# Fitting an antibody to a Streptomyces carrier domain

The surface this antibody Fv covers is mostly helical, with nonpolar side chains lying among acidic ones beside an aspartate-rich loop. It belongs to a carrier domain-containing protein from Streptomyces.

Target sequence: MYETIKVFFAGQLAIPEEELTPDAHLTDIGIDSLALVELALVLEADYGIPVDDDGLKAARTLSELAAVAQKLTARQPVEAATAGINAG

Starting antibody: VH: QVQLVQSGAEVKKPGSSVKVSCKASGGSFKYHTVSWVRQAPGQGLEWMGGIIPFVDITNYAQKFQGRVTITADESTSTAYMELSSLRSEDTAVYYCARLGFFRRRDGGNYVYALDIWGQGTTVTVSS VL: QSALTQPASVSASPGQSITISCTGTSSDIGAYDAVSWYQQHPGKAPKLLIFDVSERLSGVSHRFSGSKSGNTASLTISGLQAEDEADYYCASLADRISLVFGTGTKVTVL

The predicted pose of the binder on its target:
Amino acid sequence: MYETIKVFFAGQLAIPEEELTPDAHLTDIGIDSLALVELALVLEADYGIPVDDDGLKAARTLSELAAVAQKLTARQPVEAATAGINAG
Amino acid sequence: QVQLVQSGAEVKKPGSSVKVSCKASGGSFKYHTVSWVRQAPGQGLEWMGGIIPFVDITNYAQKFQGRVTITADESTSTAYMELSSLRSEDTAVYYCARLGFFRRRDGGNYVYALDIWGQGTTVTVSS
Amino acid sequence: QSALTQPASVSASPGQSITISCTGTSSDIGAYDAVSWYQQHPGKAPKLLIFDVSERLSGVSHRFSGSKSGNTASLTISGLQAEDEADYYCASLADRISLVFGTGTKVTVL
């Protein structure tokens, strides 16, 4: 999930990949509420899940944002096909 | 799956206001732009304005600036368009539509298009 | 905001092909990158046919195709059928909220 988000912001917002570190603060690298809207739309488009969670607002760093996104997508049927399931 | 259901037809007098609702169901609401588009009898489609509910950012067509107010209520998944100082030329069908988000074939970026439309609300302005 | 220019009407016989043009200016980003096409039958809401110049929405007949050249996007309907008789609109996105519609084209099947 972290790498997916990093590639998305690098491509969409033209942010240098070297600035997209796990502990980078979102506001310091130009990721605002409108960028979060686009991330939510990407997650819905690529995973088919309506993102209706306010958790994306709470993230302050790129790693925190990736953790929230991972939880939202962890309930995909692919993960449910194995004996192990994510903590959820 | 995703549906937009609009409020019913309205008959209004000149100088009054109308407020049309647009309720979303079966999908996410707050991240998709909701656009308002009108069509006078025998005329083309005319974009009036839109809102991104999550960030409460609006923009309006210059023609309607000052007369149109677009709002959204995330708790009810409902957008609203209010048009004031109504004139007979405001007689039209008013549509809400959501701005869908699509991955480009080349895999680079995404694009927007109005993928889900409400059924339309007829507003008649007559004395 | 200037509307995108479309022909007012186009007509052809069943089985023929027609092309509807949609022309903006060089400053209209939508004519270059994000043109979408809508079909509207009488008394009905518009529906999306094509996005991103040439991508058909799922379920749209392959008889509909889109292209662009310069400041002009085009919608082609091949194998024209009676149910294709409708109004057609192009649209261009000025930003994440704002759209510009074309003037609309009435297609008549003779």

Nothing here is measured: the structures are computed, and the effect of each substitution is inferred from how a model rates the interface. H: and L: mark the antibody's heavy and light chains, each numbered sequentially, and unprefixed residues belong to the target. Each mutant is built from and compared with the parent, the best design so far.

## 1. H:I52F

H:Ile52, in CDR-H2, rests against Val37. Is the H:I52F mutant expected to bind less well than the parent?

Yes, weaker binding is predicted, and the parent stays. The mutant cannot be placed reliably, so its contacts are unknown. A phenyl ring may be too bulky for the space beside Val37.

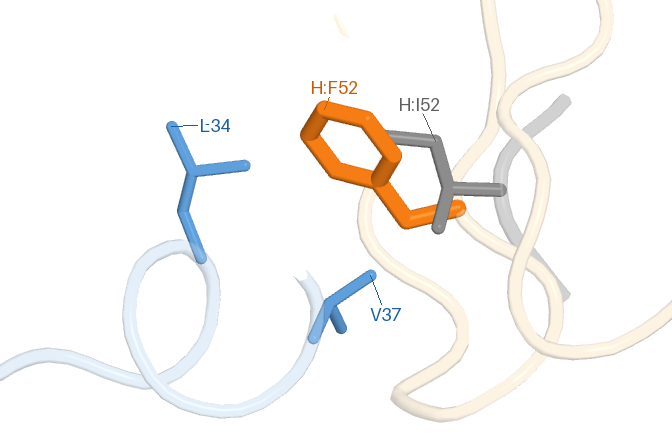
H:I52F beside Leu34 and Val37, with the old side chain gray, the new one orange and target residues blue. Each close-up shows one of several predicted models, with close polar atoms joined by dashes; the text counts only contacts that most of the models share.

## 2. H:F101Q

H:Phe101, in CDR-H3, lies against Leu41 and Val42. Is H:F101Q predicted to be the better binder here?

No, it is predicted to be far worse and is dropped. No dependable binding arrangement emerges. Glutamine's polar amide is probably a poor cover for these aliphatic side chains, which cannot replace the hydrogen bonds it makes with water.

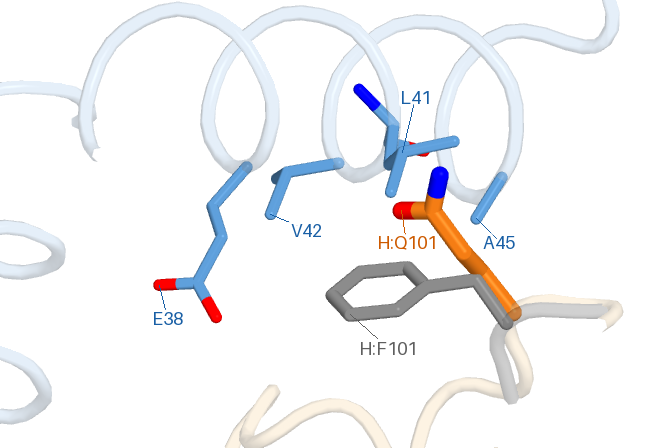
H:F101Q overlaid on the parent's pose, with Glu38, Leu41, Val42 and Ala45.

## 3. H:I52V

Valine shortens H:Ile52, which touches Val37, by one carbon. Is predicted binding tighter or looser after H:I52V?

Much tighter, the prediction says, and this mutant becomes the parent. H:Val52 meets both Leu34 and Val37. Nearby, H:Phe54 gains contact with Asp54, and its backbone forms a hydrogen bond to Lys57. The smaller side chain seems to let the whole loop settle closer while keeping the contact nonpolar.

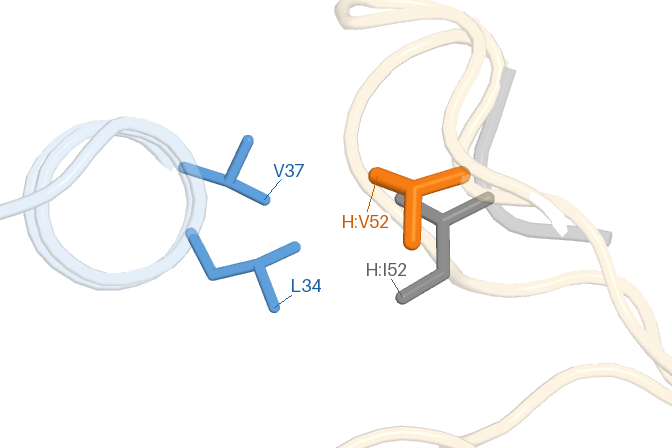
H:I52V with Leu34 and Val37.

## 4. H:I57E

H:Ile57, in CDR-H2, leans on Leu34. Is the H:I57E mutant modelled as worse at binding than the parent?

No, their predicted binding is comparable, and the parent is retained. H:Glu57 hydrogen-bonds to Ser33, while H:Lys30, H:Tyr31 and H:Phe54 pick up interactions with Asp53. However, H:Tyr31 lets go of Val51, and neither H:Val52 nor the glutamate covers Leu34. The gains and losses plausibly cancel.

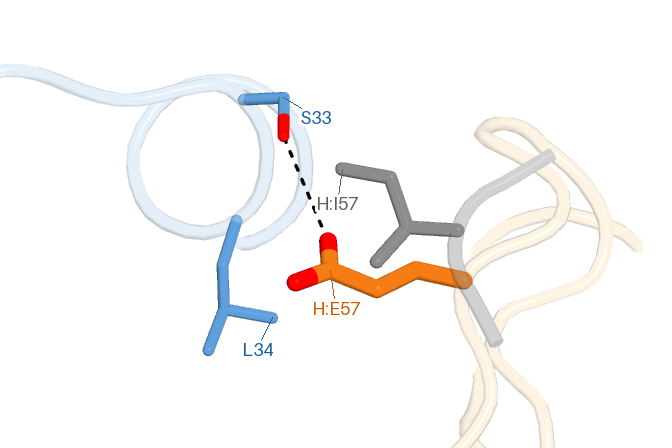
H:I57E with Ser33 and Leu34.

## 5. H:S28T

H:Ser28, in CDR-H1, hydrogen-bonds to Glu44. Does H:S28T weaken or strengthen predicted binding to the target?

Neither; modelled binding is about steady, and serine stays. Threonine only grazes Glu44, and H:Tyr31 also loses its contact with that residue. The hydrogen bond therefore appears to be worth little, as is common where water can take its place.

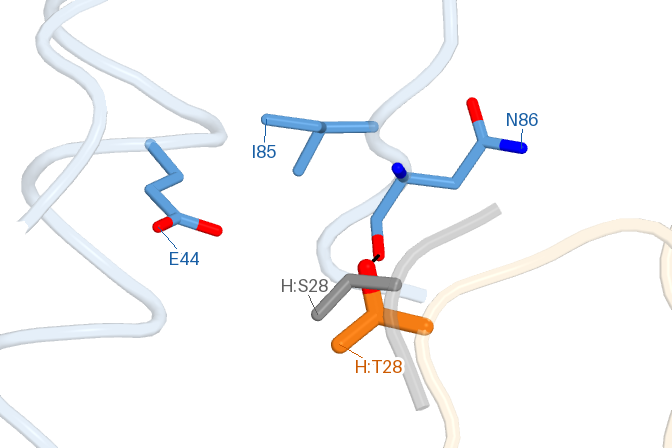
H:S28T with Glu44, Ile85 and Asn86.

## 6. H:K30R

In the current parent, H:Lys30 of CDR-H1 just brushes Val51, Asp52 and Asp53. Would H:K30R be expected to bind less well?

No; better binding is expected, and this is the new parent. H:Arg30 forms a salt bridge with Asp54 and a hydrogen bond to the Asp53 backbone. The charge is unchanged, so the benefit likely comes from arginine's reach and its broad guanidinium group, which can donate hydrogen bonds in several directions along the acidic loop.

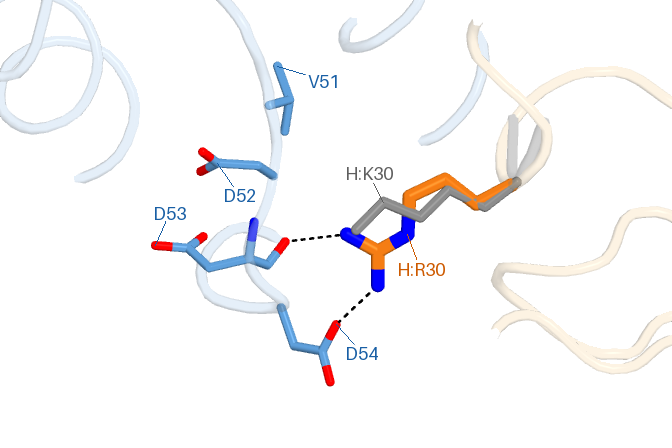
H:K30R with Val51, Asp52, Asp53 and Asp54.

## 7. H:F101I

The ring of H:Phe101 now spans Glu38, Leu41 and Val42. Is H:F101I predicted to be the better binder?

No, it is predicted to be comparable, so phenylalanine remains. Isoleucine keeps only the Leu41 contact, and L:Arg96 loses its salt bridge with Glu38. That this costs so little suggests that nonpolar cover on Leu41 matters more than aromaticity.

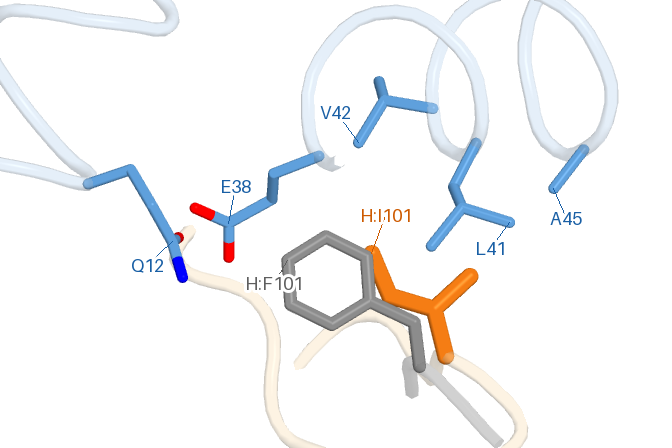
H:F101I with Gln12, Glu38, Leu41, Val42 and Ala45.

## 8. H:R30N

H:Arg30 holds the Asp53 backbone and pairs with Asp54. Is modelled binding tighter or looser after H:R30N?

Far looser, as computed, and the substitution is discarded. Asparagine makes no lasting contact with the target, and H:Phe54 comes away from Asp54. A short, neutral side chain presumably has neither the reach nor the charge to engage this loop.

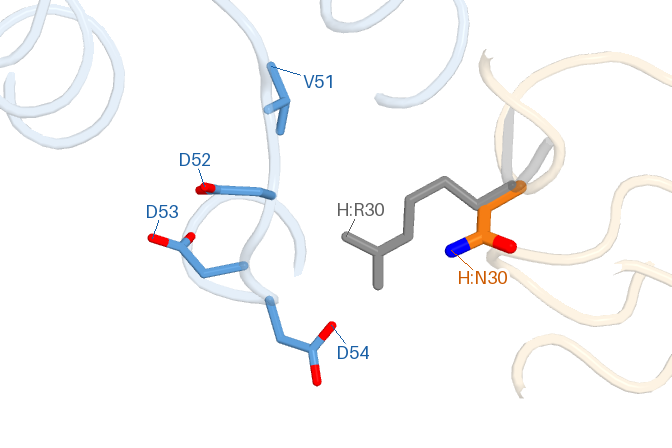
H:R30N with Val51, Asp52, Asp53 and Asp54.

## 9. H:Y110D

H:Tyr110, in CDR-H3, nestles against Phe8, Val42 and Asp46. It hydrogen-bonds to Asp46 and, through its backbone, to Gln12. Is H:Y110D expected to be worse at binding than the parent?

Yes, it is predicted to be much worse, and tyrosine stays. The modelled complex is too uncertain to supply contacts. A likely explanation is that aspartate removes the ring's packing and also brings a negative charge toward Asp46.

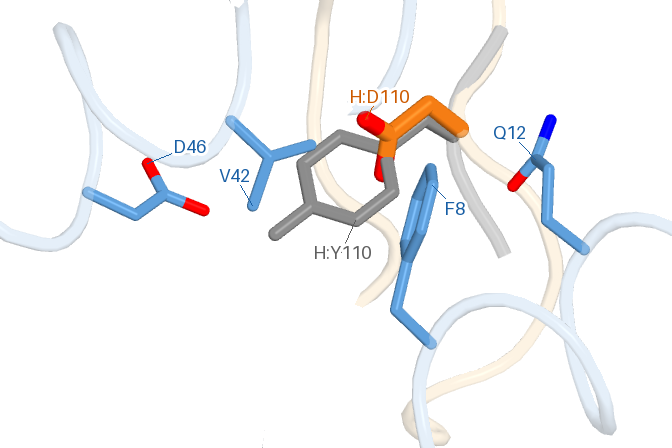
H:Y110D overlaid on the parent's pose, with Phe8, Gln12, Val42 and Asp46.

## 10. H:F101P

Proline replaces H:Phe101, the cover over Glu38, Leu41 and Val42. Does H:F101P weaken or strengthen computed binding?

It greatly weakens predicted binding and is not kept. Proline finds no consistent partner, and the antibody shifts on the target, with H:Tyr31 leaving Glu44 and L:Ile97 leaving Leu34. Although nonpolar, proline extends little from the backbone and restricts its angles, so it may both uncover Leu41 and reshape CDR-H3.

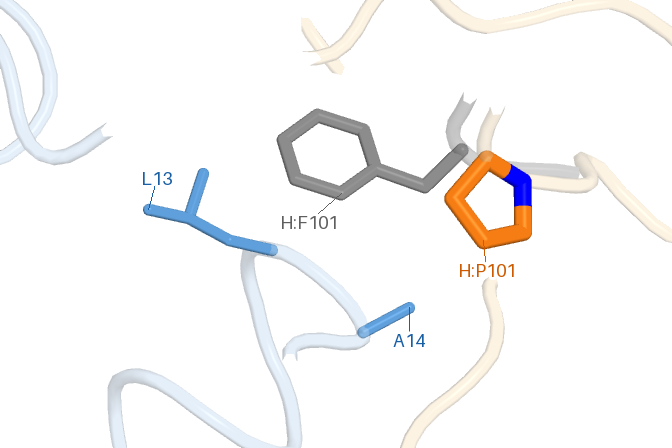
H:F101P with Leu13 and Ala14, the parent overlaid on the mutant's pose.

## 11. H:Y110A

Alanine trims H:Tyr110, which contacts Phe8, Gln12, Val42 and Asp46, to a methyl group. Would H:Y110A be expected to bind less well than the parent?

Yes, weaker binding is expected, and the parent stands. Only the backbone hydrogen bond to Gln12 survives, which points to a real contribution from the tyrosine side chain. The setback is smaller than with aspartate, consistent with an added penalty for negative charge.

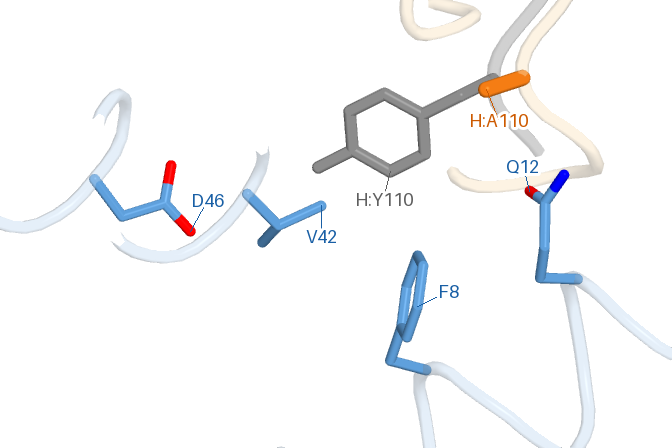
H:Y110A with Phe8, Gln12, Val42 and Asp46.

## 12. H:S28D + H:Y31M + H:V55I

H:Ser28 hydrogen-bonds to Glu44. H:Tyr31, also in CDR-H1, sits among Val37, Ala40, Leu41, Glu44 and Val51 and hydrogen-bonds to the Val51 backbone. H:Val55, in CDR-H2, touches Ser33 and Val37. Is H:S28D + H:Y31M + H:V55I predicted to be the better binder?

No, it is predicted to be far worse, and all three are dropped. H:Asp28 puts a like charge beside Glu44, H:Met31 retains only Val37, Ala40 and Leu41, and H:Ile55 adds Leu34. Meanwhile H:Val52 loses Leu34, H:Phe54 loses Asp54, and H:Arg30 loses its bond to the Asp53 backbone. Repulsion, reduced packing and crowding in CDR-H2 could each contribute, but this mutant cannot separate them.

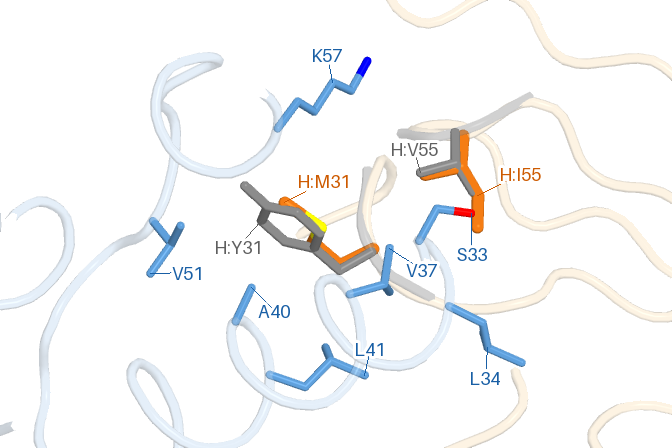
H:Y31M + H:V55I with Ser33, Leu34, Val37, Ala40, Leu41, Val51 and Lys57.

## 13. H:R30S

Serine takes the place of H:Arg30, partner to Asp54 and the Asp53 backbone. Is computed binding tighter or looser after H:R30S?

Looser is the prediction, so arginine stays. Serine keeps no stable hold on the target, again suggesting a need for length and positive charge. Why it fares less badly than asparagine is unclear from its own contacts.

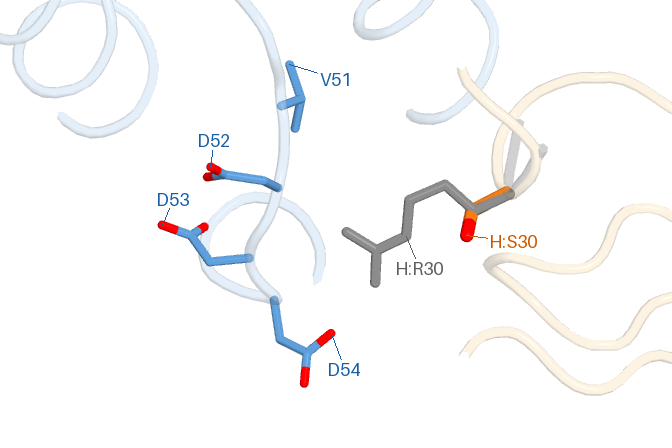
H:R30S with Val51, Asp52, Asp53 and Asp54.

## 14. H:F101H

Histidine puts a different aromatic ring where H:Phe101 meets Glu38, Leu41 and Val42. Is H:F101H predicted to be worse at binding than the parent?

Yes, its computed binding is far worse, and it is set aside. No trustworthy pose is available to inspect. Since isoleucine is tolerated while glutamine and histidine are not, polarity looks like the problem.

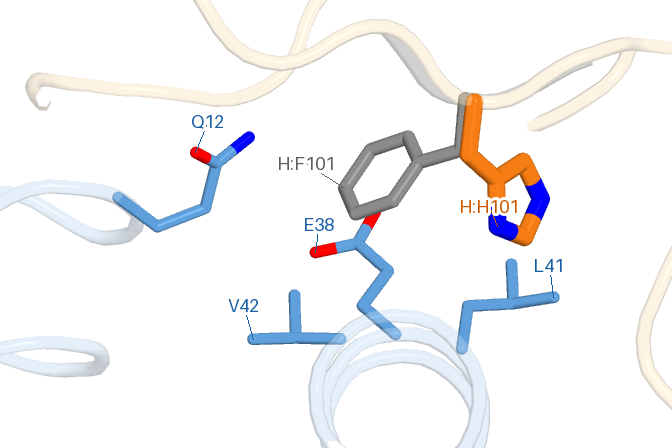
H:F101H overlaid on the parent's pose, with Gln12, Glu38, Leu41 and Val42.

## 15. H:Y31F + H:V34S + H:T58I

H:Tyr31 contacts Val37, Ala40, Leu41, Glu44 and Val51, with a hydrogen bond to the Val51 backbone. H:Val34 in CDR-H1 and H:Thr58 in CDR-H2 have no regular contact with the target. Does H:Y31F + H:V34S + H:T58I weaken or strengthen modelled binding?

It strengthens predicted binding, and all three are kept. H:Phe31 preserves the ring's packing without the hydrogen bond, and H:Arg30 now bonds to the Val51 backbone. H:Ser34 and H:Ile58 still do not engage the target. Removing the hydroxyl may free that backbone for arginine, but the other substitutions could act through loop shape, so the credit belongs to the set.

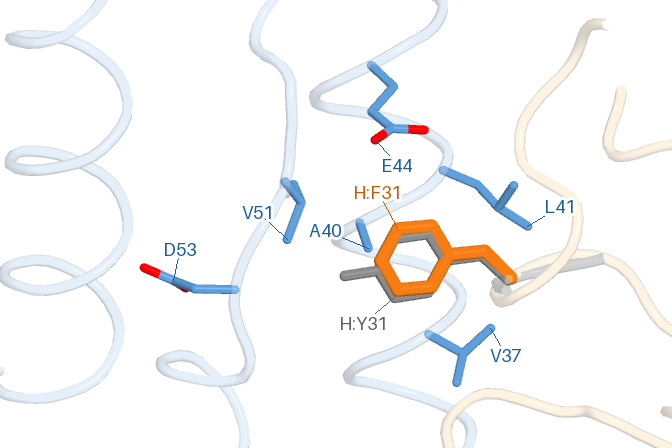
H:Y31F with Val37, Ala40, Leu41, Glu44, Val51 and Asp53.

## What this target wants

The best design carries H:K30R + H:Y31F + H:V34S + H:I52V + H:T58I. Its interface is modelled with confidence, and it is predicted to bind far better than the starting antibody.

Final sequence: VH: QVQLVQSGAEVKKPGSSVKVSCKASGGSFRFHTSSWVRQAPGQGLEWMGGIVPFVDIINYAQKFQGRVTITADESTSTAYMELSSLRSEDTAVYYCARLGFFRRRDGGNYVYALDIWGQGTTVTVSS VL: QSALTQPASVSASPGQSITISCTGTSSDIGAYDAVSWYQQHPGKAPKLLIFDVSERLSGVSHRFSGSKSGNTASLTISGLQAEDEADYYCASLADRISLVFGTGTKVTVL

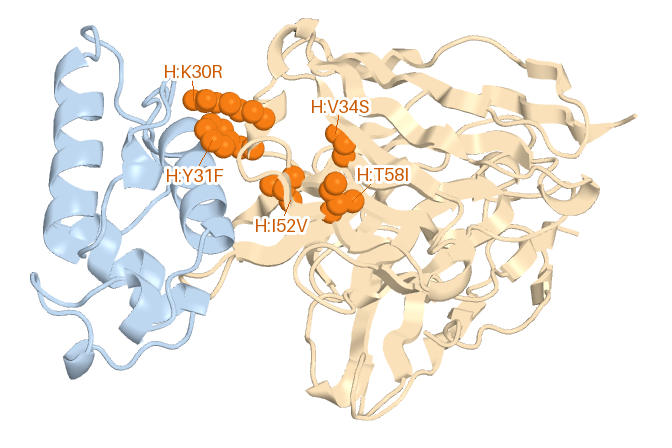
The final complex, with the target pale blue, the antibody pale orange and side chains that differ from the start as orange spheres.

The predictions favor well-fitted nonpolar cover over Leu34, Val37, Leu41 and Val42. That means a small valine at H:52, phenylalanine or isoleucine at H:101, and probably an aromatic ring at H:31, though that position changes only in combination. H:Phe54, H:Val55, H:Ile57 and L:Ile97 extend this cover.

Around it, they favor side chains that complement the target's acids: arginine at H:30 for the loop from Val51 to Asp54, and tyrosine at H:110 to lie on Phe8 and Val42 while bonding to Asp46. H:Tyr112 and L:Arg96 engage Glu38 in the model but are untested, while H:28 accepts threonine and H:57 accepts glutamate.

The predictions disfavor a bulky ring at H:52, polar residues or proline at H:101, short neutral residues at H:30, and loss of the ring at H:110, especially to aspartate. Negative charge beside Glu44 is also suspect, though its effect is not isolated.